# A small binder against an alcohol dehydrogenase catalytic domain

The target was a bacterial alcohol dehydrogenase catalytic domain-containing protein, possibly one domain of a longer chain. The binder was a 63-residue minibinder. Every structure and every verdict here is a computer model's opinion of the interface; nothing was measured at the bench.

Target sequence: MPDHSALWLPAKRSSFAVGSNTYTRPQPDEIVVRNRAVAVNPVDRLLPTIGDFVFPWLQYPVVPGSDLAGEVVEVGSKVTRFRVGDRVLGHALGVEKGRSASAEGAFQSFTIVLEHMASPLPAALS

Starting design: MRFRLYPVEEVRELPDDDPEALAEAARSLGLDPDQLELIEEARAVVRLSGFIADYVIVIDPDD

Computed backbone of the complex, before any changes:
Amino acid sequence: MPDHSALWLPAKRSSFAVGSNTYTRPQPDEIVVRNRAVAVNPVDRLLPTIGDFVFPWLQYPVVPGSDLAGEVVEVGSKVTRFRVGDRVLGHALGVEKGRSASAEGAFQSFTIVLEHMASPLPAALS
Amino acid sequence: MRFRLYPVEEVRELPDDDPEALAEAARSLGLDPDQLELIEEARAVVRLSGFIADYVIVIDPDD
Repeated sequence: MPDHSALWLPAKRSSFAVGSNTYTRPQPDEIVVRNRAVAVNPVDRLLPTIGDFVFPWLQYPVVPGSDLAGEVVEVGSKVTRFRVGDRVLGHALGVEKGRSASAEGAFQSFTIVLEHMASPLPAALS
Repeated sequence: MRFRLYPVEEVRELPDDDPEALAEAARSLGLDPDQLELIEEARAVVRLSGFIADYVIVIDPDD
């Protein structure tokens, strides 16, 4: 199995903990990104404090985080904009209502991202 | 797999037009100079956040 680590929020009002995760294969309109960098927005780091108030639907344990950059390692059967090896920016939907608590958060090695929520990484940032 | 946390200011302040200065600054952050593409990804994700992010996590695939 590939080495897959995640930064979990194990329970409401708990502290973040590093743990393993299961690799999730993409649905037809999804890609899997191997993350190289992820942004920590104020809402992400405040989840232990206010997450149960702001996101009352959230199921724990959860992997949060939304803004990510990395390399595509698998594509769903209907994906046309990306191929394996592409460098991408993505906006993961992890904490949104109805999303997977374990597969769609950015704070982990491999994140499921909807195809339309990803864009090519600019090839040269001077 | 290693998760390294940096304030966005440290990533934003890295030189982007001098490869040798960038390599030296990256070493001061504990990044391998031949992993400079990680810095590009880190900068890009900070820009994607639109100045909202206060930290970035760099994910280094080590043993």

Let's begin with how the starting design sat. Its helix 3 lay across the target's surface, with V45 packed among target A37, V38, A39, D67 and L68, and with E40 and E41 paired to target R87. Its strand 2 ran along the target strand N35-V40, trading backbone hydrogen bonds with R36, V38 and V40. Strand 1 added F3, resting on target S5, A6 and L7. This was the first parent sequence, and each candidate was compared with the parent of its moment.

## Helix 3 and strand 2 along the target strand

The first candidate carried V45->H and V58->Q. V45 sat in the greasy pocket just described, while V58, on strand 2, only grazed target R36 and A37. Predicted affinity fell sharply, and the parent sequence stayed. The model no longer settled on a dependable placement, so there were no new contacts to read. Histidine is more polar than valine and probably suited that pocket less well, though the two edits were not separated.

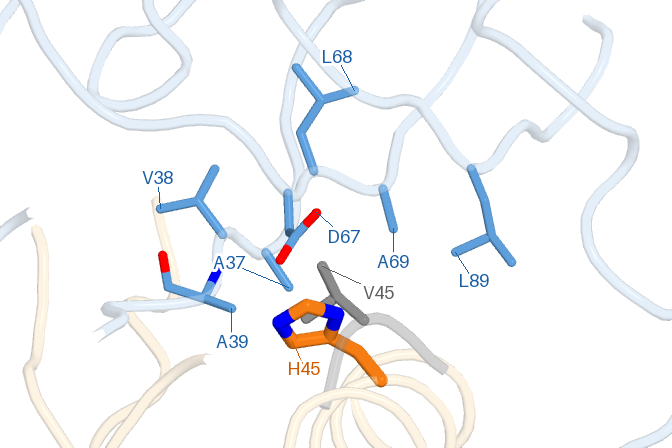
V45->H, laid onto the earlier design's pose, with the old side chain in gray, the new one in orange and target residues A37, V38, A39, D67, L68, A69 and L89 in blue. Each close-up shows one of several predicted models, with close polar atoms joined by dashes; the discussion ignores those that don't recur across predictions.

Next came A44->L with I57->A. A44, on helix 3, touched target L89; I57, on strand 2, packed on V38, V40 and F107 and shared a backbone hydrogen bond with V38. The pair was computed to be strongly unfavorable and was dropped. Again no trustworthy pose emerged. Alanine offers much less hydrophobic surface than isoleucine, which may have mattered, but the larger residue at 44 could equally have contributed.

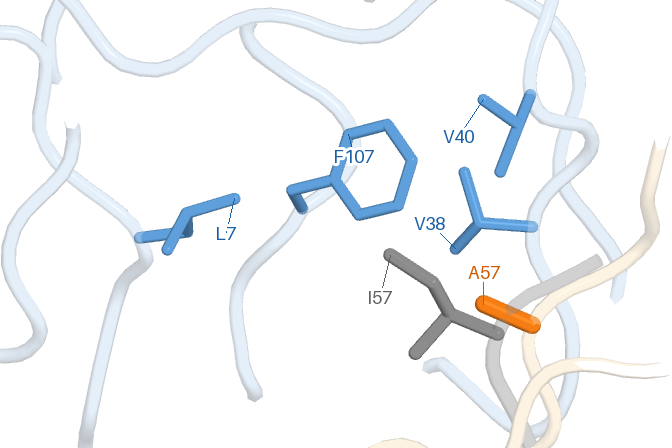
I57->A beside target residues L7, V38, V40 and F107.

## The loop leading into strand 2

One candidate made a single edit, D54->P. In the parent, D54 formed a salt bridge with target R45, packed on it, and held a backbone hydrogen bond with V40. Predicted affinity fell, and the edit was not kept. P54 packed on target P42 instead, and both the salt bridge and the hydrogen bond were gone. Losing a negative charge opposite an arginine is a likely part of the cost.

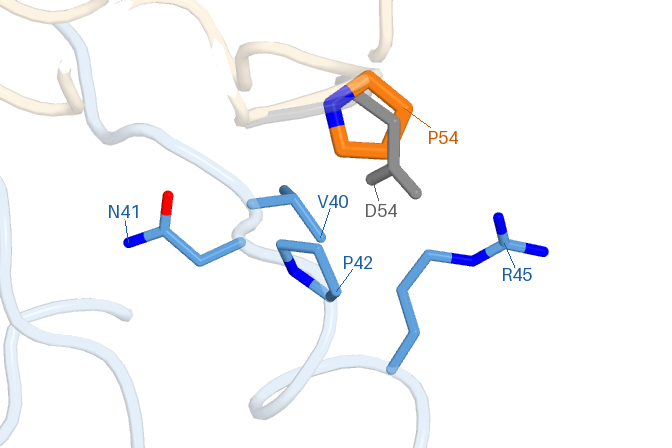
D54->P near target residues V40, N41, P42 and R45.

The same loop was edited again as D54->Y, together with S49->M on helix 3, where S49 had only brushed target A39, N41 and D67. The result was a large predicted drop, so the parent sequence stood. Y54 kept the backbone hydrogen bond with V40 and packed on P42 and R45, but it had no charge to pair with R45. M49 packed on A39 and D67, while V45 lost its contacts with V38, D67 and L68. Either edit could be responsible.

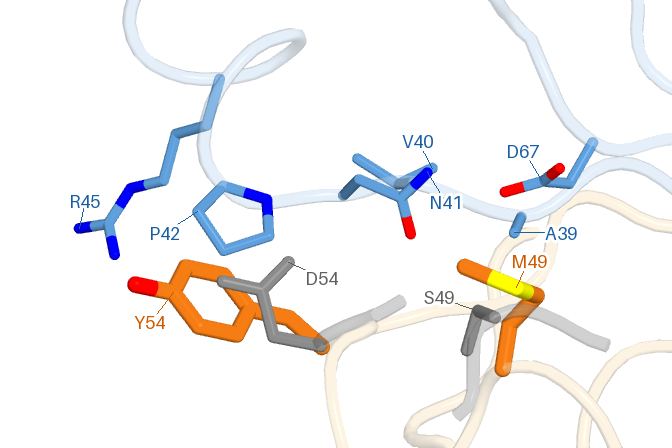
D54->Y and S49->M with target residues A39, V40, N41, P42, R45 and D67.

## The small residues of helix 3

Here the edits were D17->P, in a loop with no steady target contact, and A44->R, replacing the alanine that sat on target L89. Modelled binding worsened greatly, and the parent was retained. The pose was too uncertain to interpret. A long, charged arginine is probably a poor partner for leucine, but the proline may also have done harm.

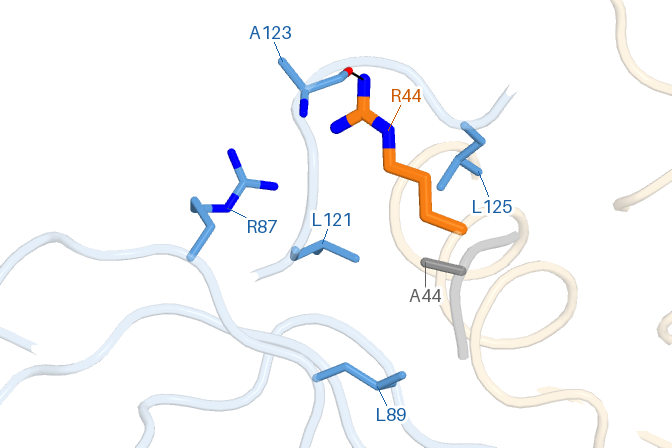
A44->R facing target residues R87, L89, L121, A123 and L125.

Then L5->I on strand 1 joined A42->F on helix 3. Both old residues were peripheral: L5 grazed target V40, and A42 grazed A37. This candidate, too, was computed to be far less favorable, and it went no further. With no reliable pose, the best guess is that phenylalanine was too bulky for alanine's place, though the pair leaves that unproven.

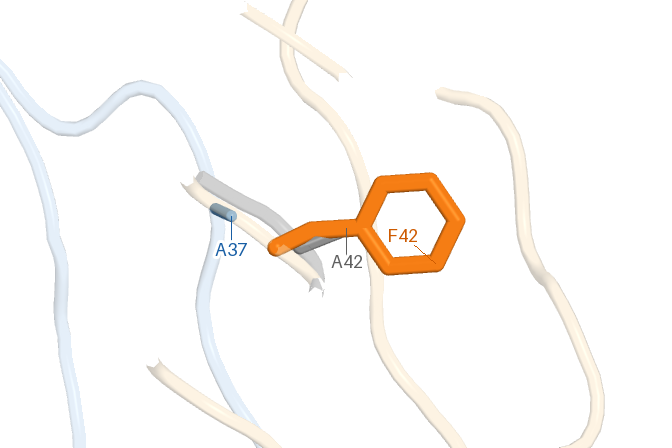
A42->F next to target residue A37.

## Around the target's arginines, R45 and R87

Y55->V was tested alone. Y55, on strand 2, packed on target V40 and R45 and shared a backbone hydrogen bond with V40. Predicted affinity fell by a large margin, leaving the parent unchanged. The placement became unreliable. Valine is small and uncharged, so it probably had little to offer R45.

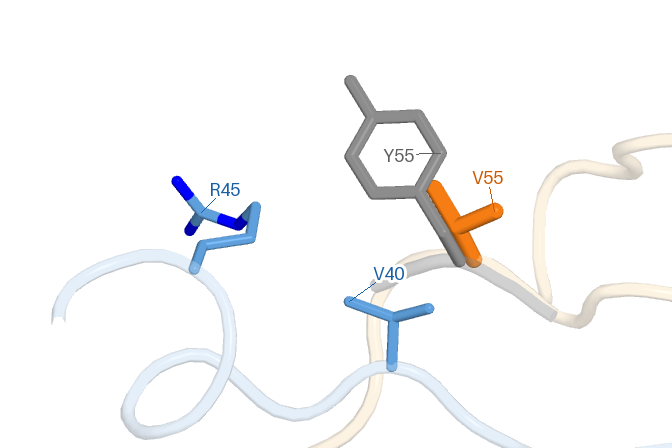
Y55->V beside target residues V40 and R45.

The next candidate put a different residue there, Y55->E, along with E41->A on helix 3. E41 had packed on target R36, A69 and L121 and formed a salt bridge with R87. Predicted affinity rose, and this became the new parent sequence. E55 kept the tyrosine's contacts and added a salt bridge with R45, a natural match of opposite charges. A41 still packed on R36, but its salt bridge was lost; E40 continued to pair with R87. The gain belongs to the pair, not to either edit alone.

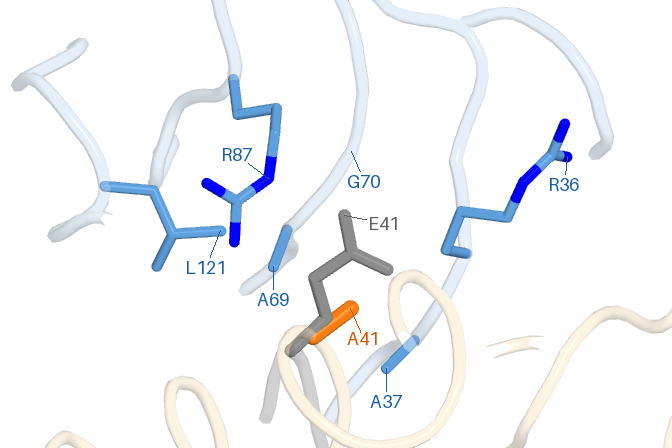
E41->A with target residues R36, A37, A69, G70, R87 and L121.

## Strand 2 and the end of helix 3

V56->I was a modest enlargement on strand 2, where V56 lightly touched target A37, V38 and A39. The prediction was essentially unchanged, so the parent sequence stayed. I56 still made only light contact, now with V38, A39 and V40. Nearby, V45 and I57 gained packing on V38, while D54 lost its backbone hydrogen bond with V40. These shifts may have offset one another.

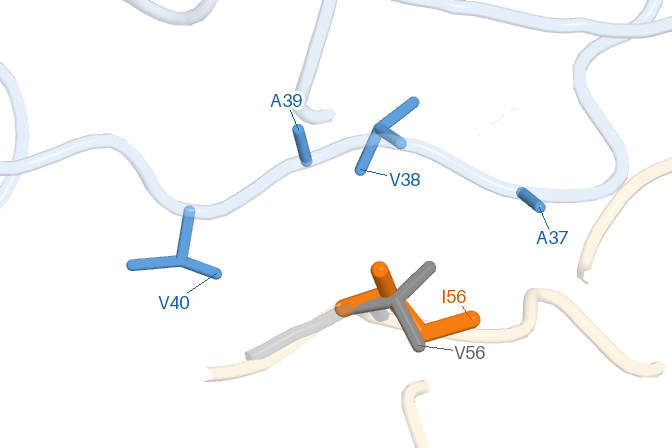
V56->I near target residues A37, V38, A39 and V40.

I52->V trimmed a helix 3 side chain that packed on target P42. It was computed to be neither better nor worse, and it was not adopted. V52 kept the same contact, as one might expect from two similar hydrophobic residues.

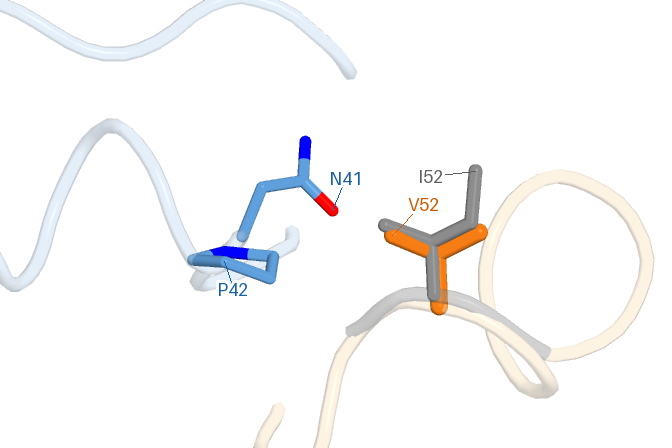
I52->V with target residues N41 and P42.

A53->L and I59->M came together. A53, in the loop, packed on target N41; I59, on strand 2, packed on N35 and R36 and shared a backbone hydrogen bond with R36. Predicted affinity dropped heavily, and the parent held. No dependable contacts remained to compare. Added bulk at 53 is one possible cause, but the edits cannot be told apart.

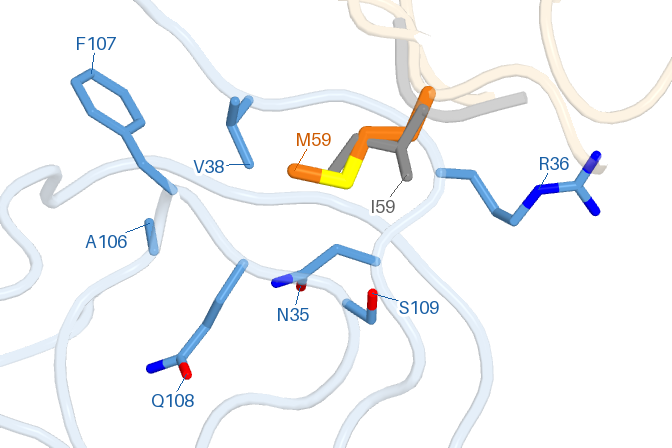
I59->M among target residues N35, R36, V38, A106, F107, Q108 and S109.

Another pair was S49->I and V56->W. By now S49 made a hydrogen bond to target D67 and packed on it, while V56 still made only light contact. The candidate was computed to be highly unfavorable and was set aside. Its pose was not reliable. Isoleucine's side chain cannot hydrogen-bond to D67, and tryptophan is far bulkier than valine; either change could have hurt.

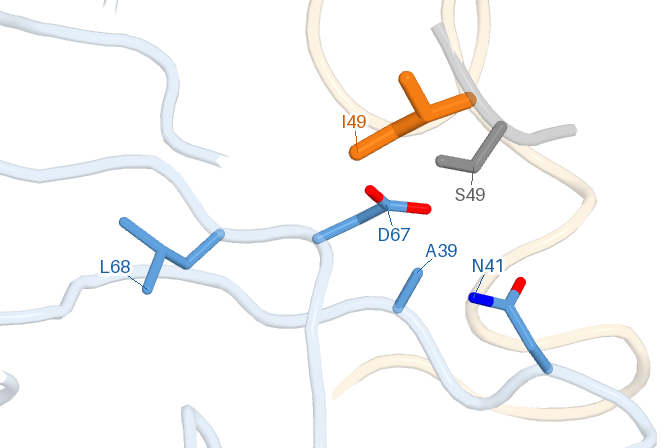
S49->I, laid onto the earlier design's pose, with target residues A39, N41, D67 and L68.

## The helix 3 face and the loop before it

D16->E, in a loop grazing target L125, was paired with A42->V, beside target A37. Predicted affinity fell, though less drastically, and the parent stayed. V42 now packed on A37, and E16 still grazed L125. Elsewhere F3 lost its contact with A6, and S49 lost its hydrogen bond to D67. The contacts do not clearly explain the decline.

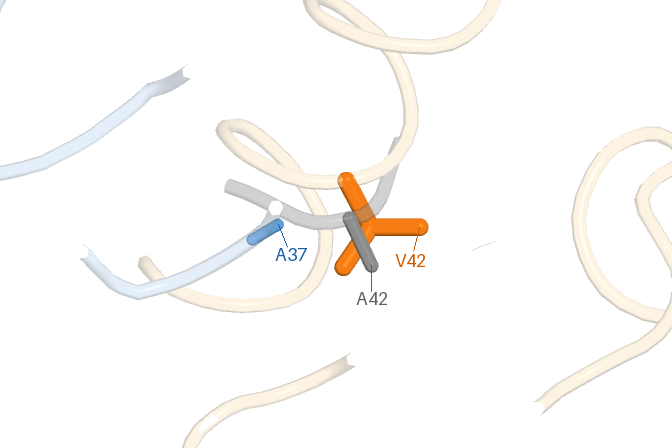
A42->V beside target residue A37.

Q35->D was a lone edit in the loop before helix 3, at a position with no steady target contact. Predicted affinity rose, and D35 entered the parent sequence. It formed a salt bridge with target R36, and E37 now packed on R87. The new pairing of opposite charges probably accounts for the gain.

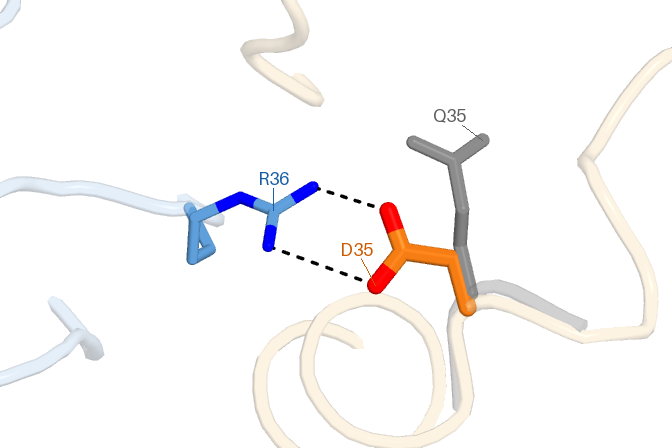
Q35->D facing target residue R36.

E37->D and L48->M followed, both on helix 3. E37 packed on target R87 but lay near the like-charged E71; L48 grazed L89. The computed result barely moved, so neither edit was kept. D37 formed a salt bridge with R87 and M48 packed on D67 and L89, but S49 lost its hydrogen bond to D67. Gains and losses may have balanced.

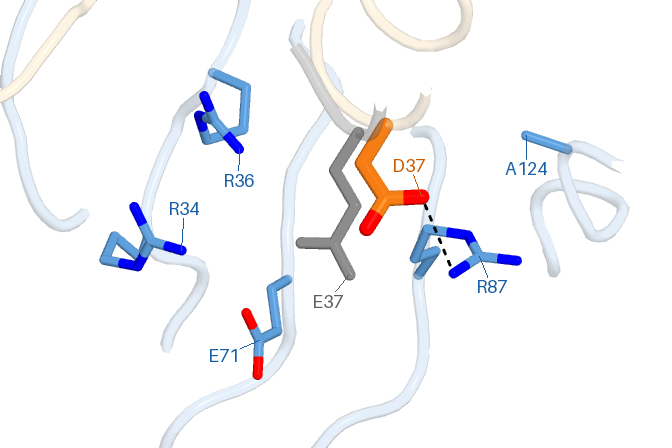
E37->D with target residues R34, R36, E71, R87 and A124.

## Strand 1, the 52–53 turn and position 56

F3->Y was combined with V56->F. F3 packed on target S5, A6, L7, V18 and Q108, while V56 made its usual light contact. Predicted affinity fell steeply, and the parent remained. Y3's side chain hydrogen-bonded to S5 and to the backbone of S5 and A6, but its packing shrank to A6 and V18. Those polar contacts apparently did not make up for the losses, although F56 may share the blame.

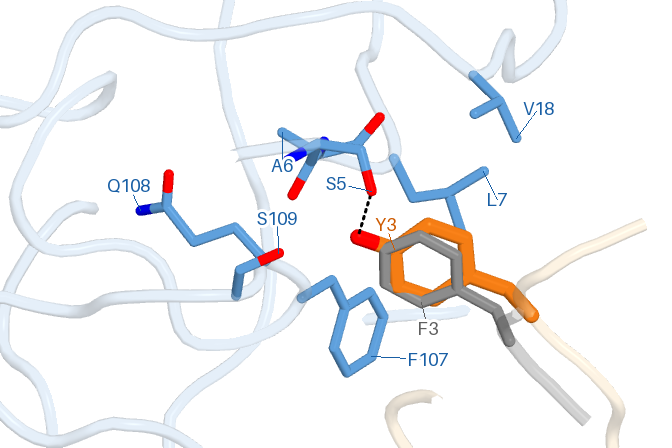
F3->Y with target residues S5, A6, L7, V18, F107, Q108 and S109.

I52->K and A53->I changed neighbors that packed on target P42 and N41. The pair was computed to be unfavorable and was rejected. I53 reached A39, V40 and N41, yet K52 only grazed P42. A charged lysine is likely a weaker partner for proline than isoleucine, though the edits were not separated.

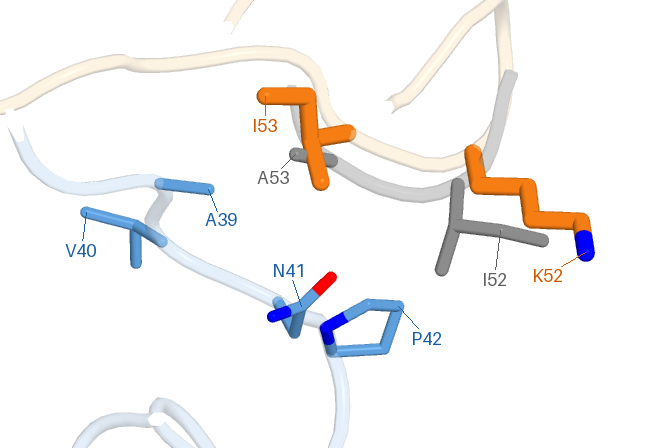
A53->I and I52->K near target residues A39, V40, N41 and P42.

Finally, V56->I returned, this time with E10->Q on helix 1, where E10 had no steady target contact. Predicted affinity rose, and both edits were carried forward. Q10 still touched nothing steadily; I56 lightly contacted A37 through V40, and I57 gained packing on V38. Yet E55 and I59 each lost a packing contact, so the contacts only partly explain the gain.

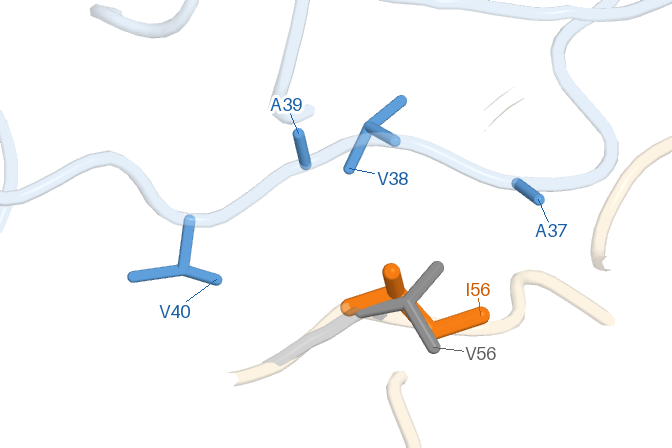
V56->I beside target residues A37, V38, A39 and V40.

## The finished design

That last candidate was the overall best, carrying E10->Q, Q35->D, E41->A, Y55->E and V56->I. Its predicted affinity was far above the starting design's, and its interface was modelled with confidence.

Final design: MRFRLYPVEQVRELPDDDPEALAEAARSLGLDPDDLELIEAARAVVRLSGFIADEIIVIDPDD

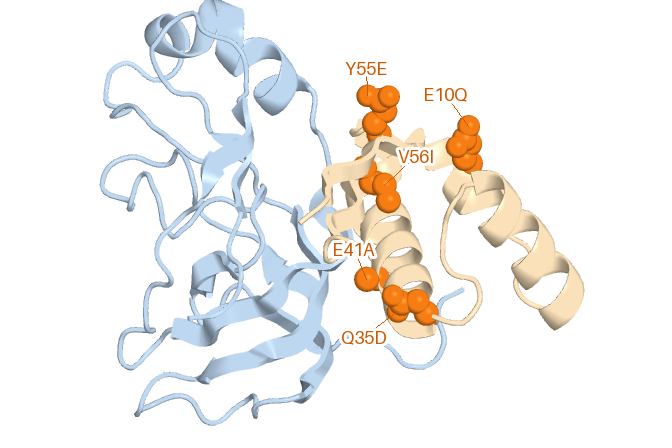
The whole final complex, with the target in pale blue, the binder in pale orange, and the side chains that differ from the start as orange spheres.

## What this target wants from a binder

The predictions favored acidic side chains opposite the target's arginines. The clearest case was D35 facing R36, which helped on its own. D54 and E55 suited R45: proline at 54 and valine at 55 each hurt alone, while E55's benefit arrived alongside E41->A. E40 faced R87 throughout, and position 37 seemed to accept either acid.

They also favored hydrophobic residues at F3, V45, I57 and I59, which lie along target strands, though every replacement there was tested in a pair. Position 52 accepted isoleucine or valine, whereas lysine appeared in a losing pair. Position 56 tolerated isoleucine, but its aromatic replacements came only in candidates that fell sharply.

Small residues looked safest at A42, A44 and A53, and serine at S49, since every larger replacement there belonged to a losing pair. The advice, then, is to match the arginines with acids, keep the strand contacts hydrophobic, and be wary of bulk where helix 3 and its following loop meet the target. Where edits traveled together, test them singly before relying on the lesson.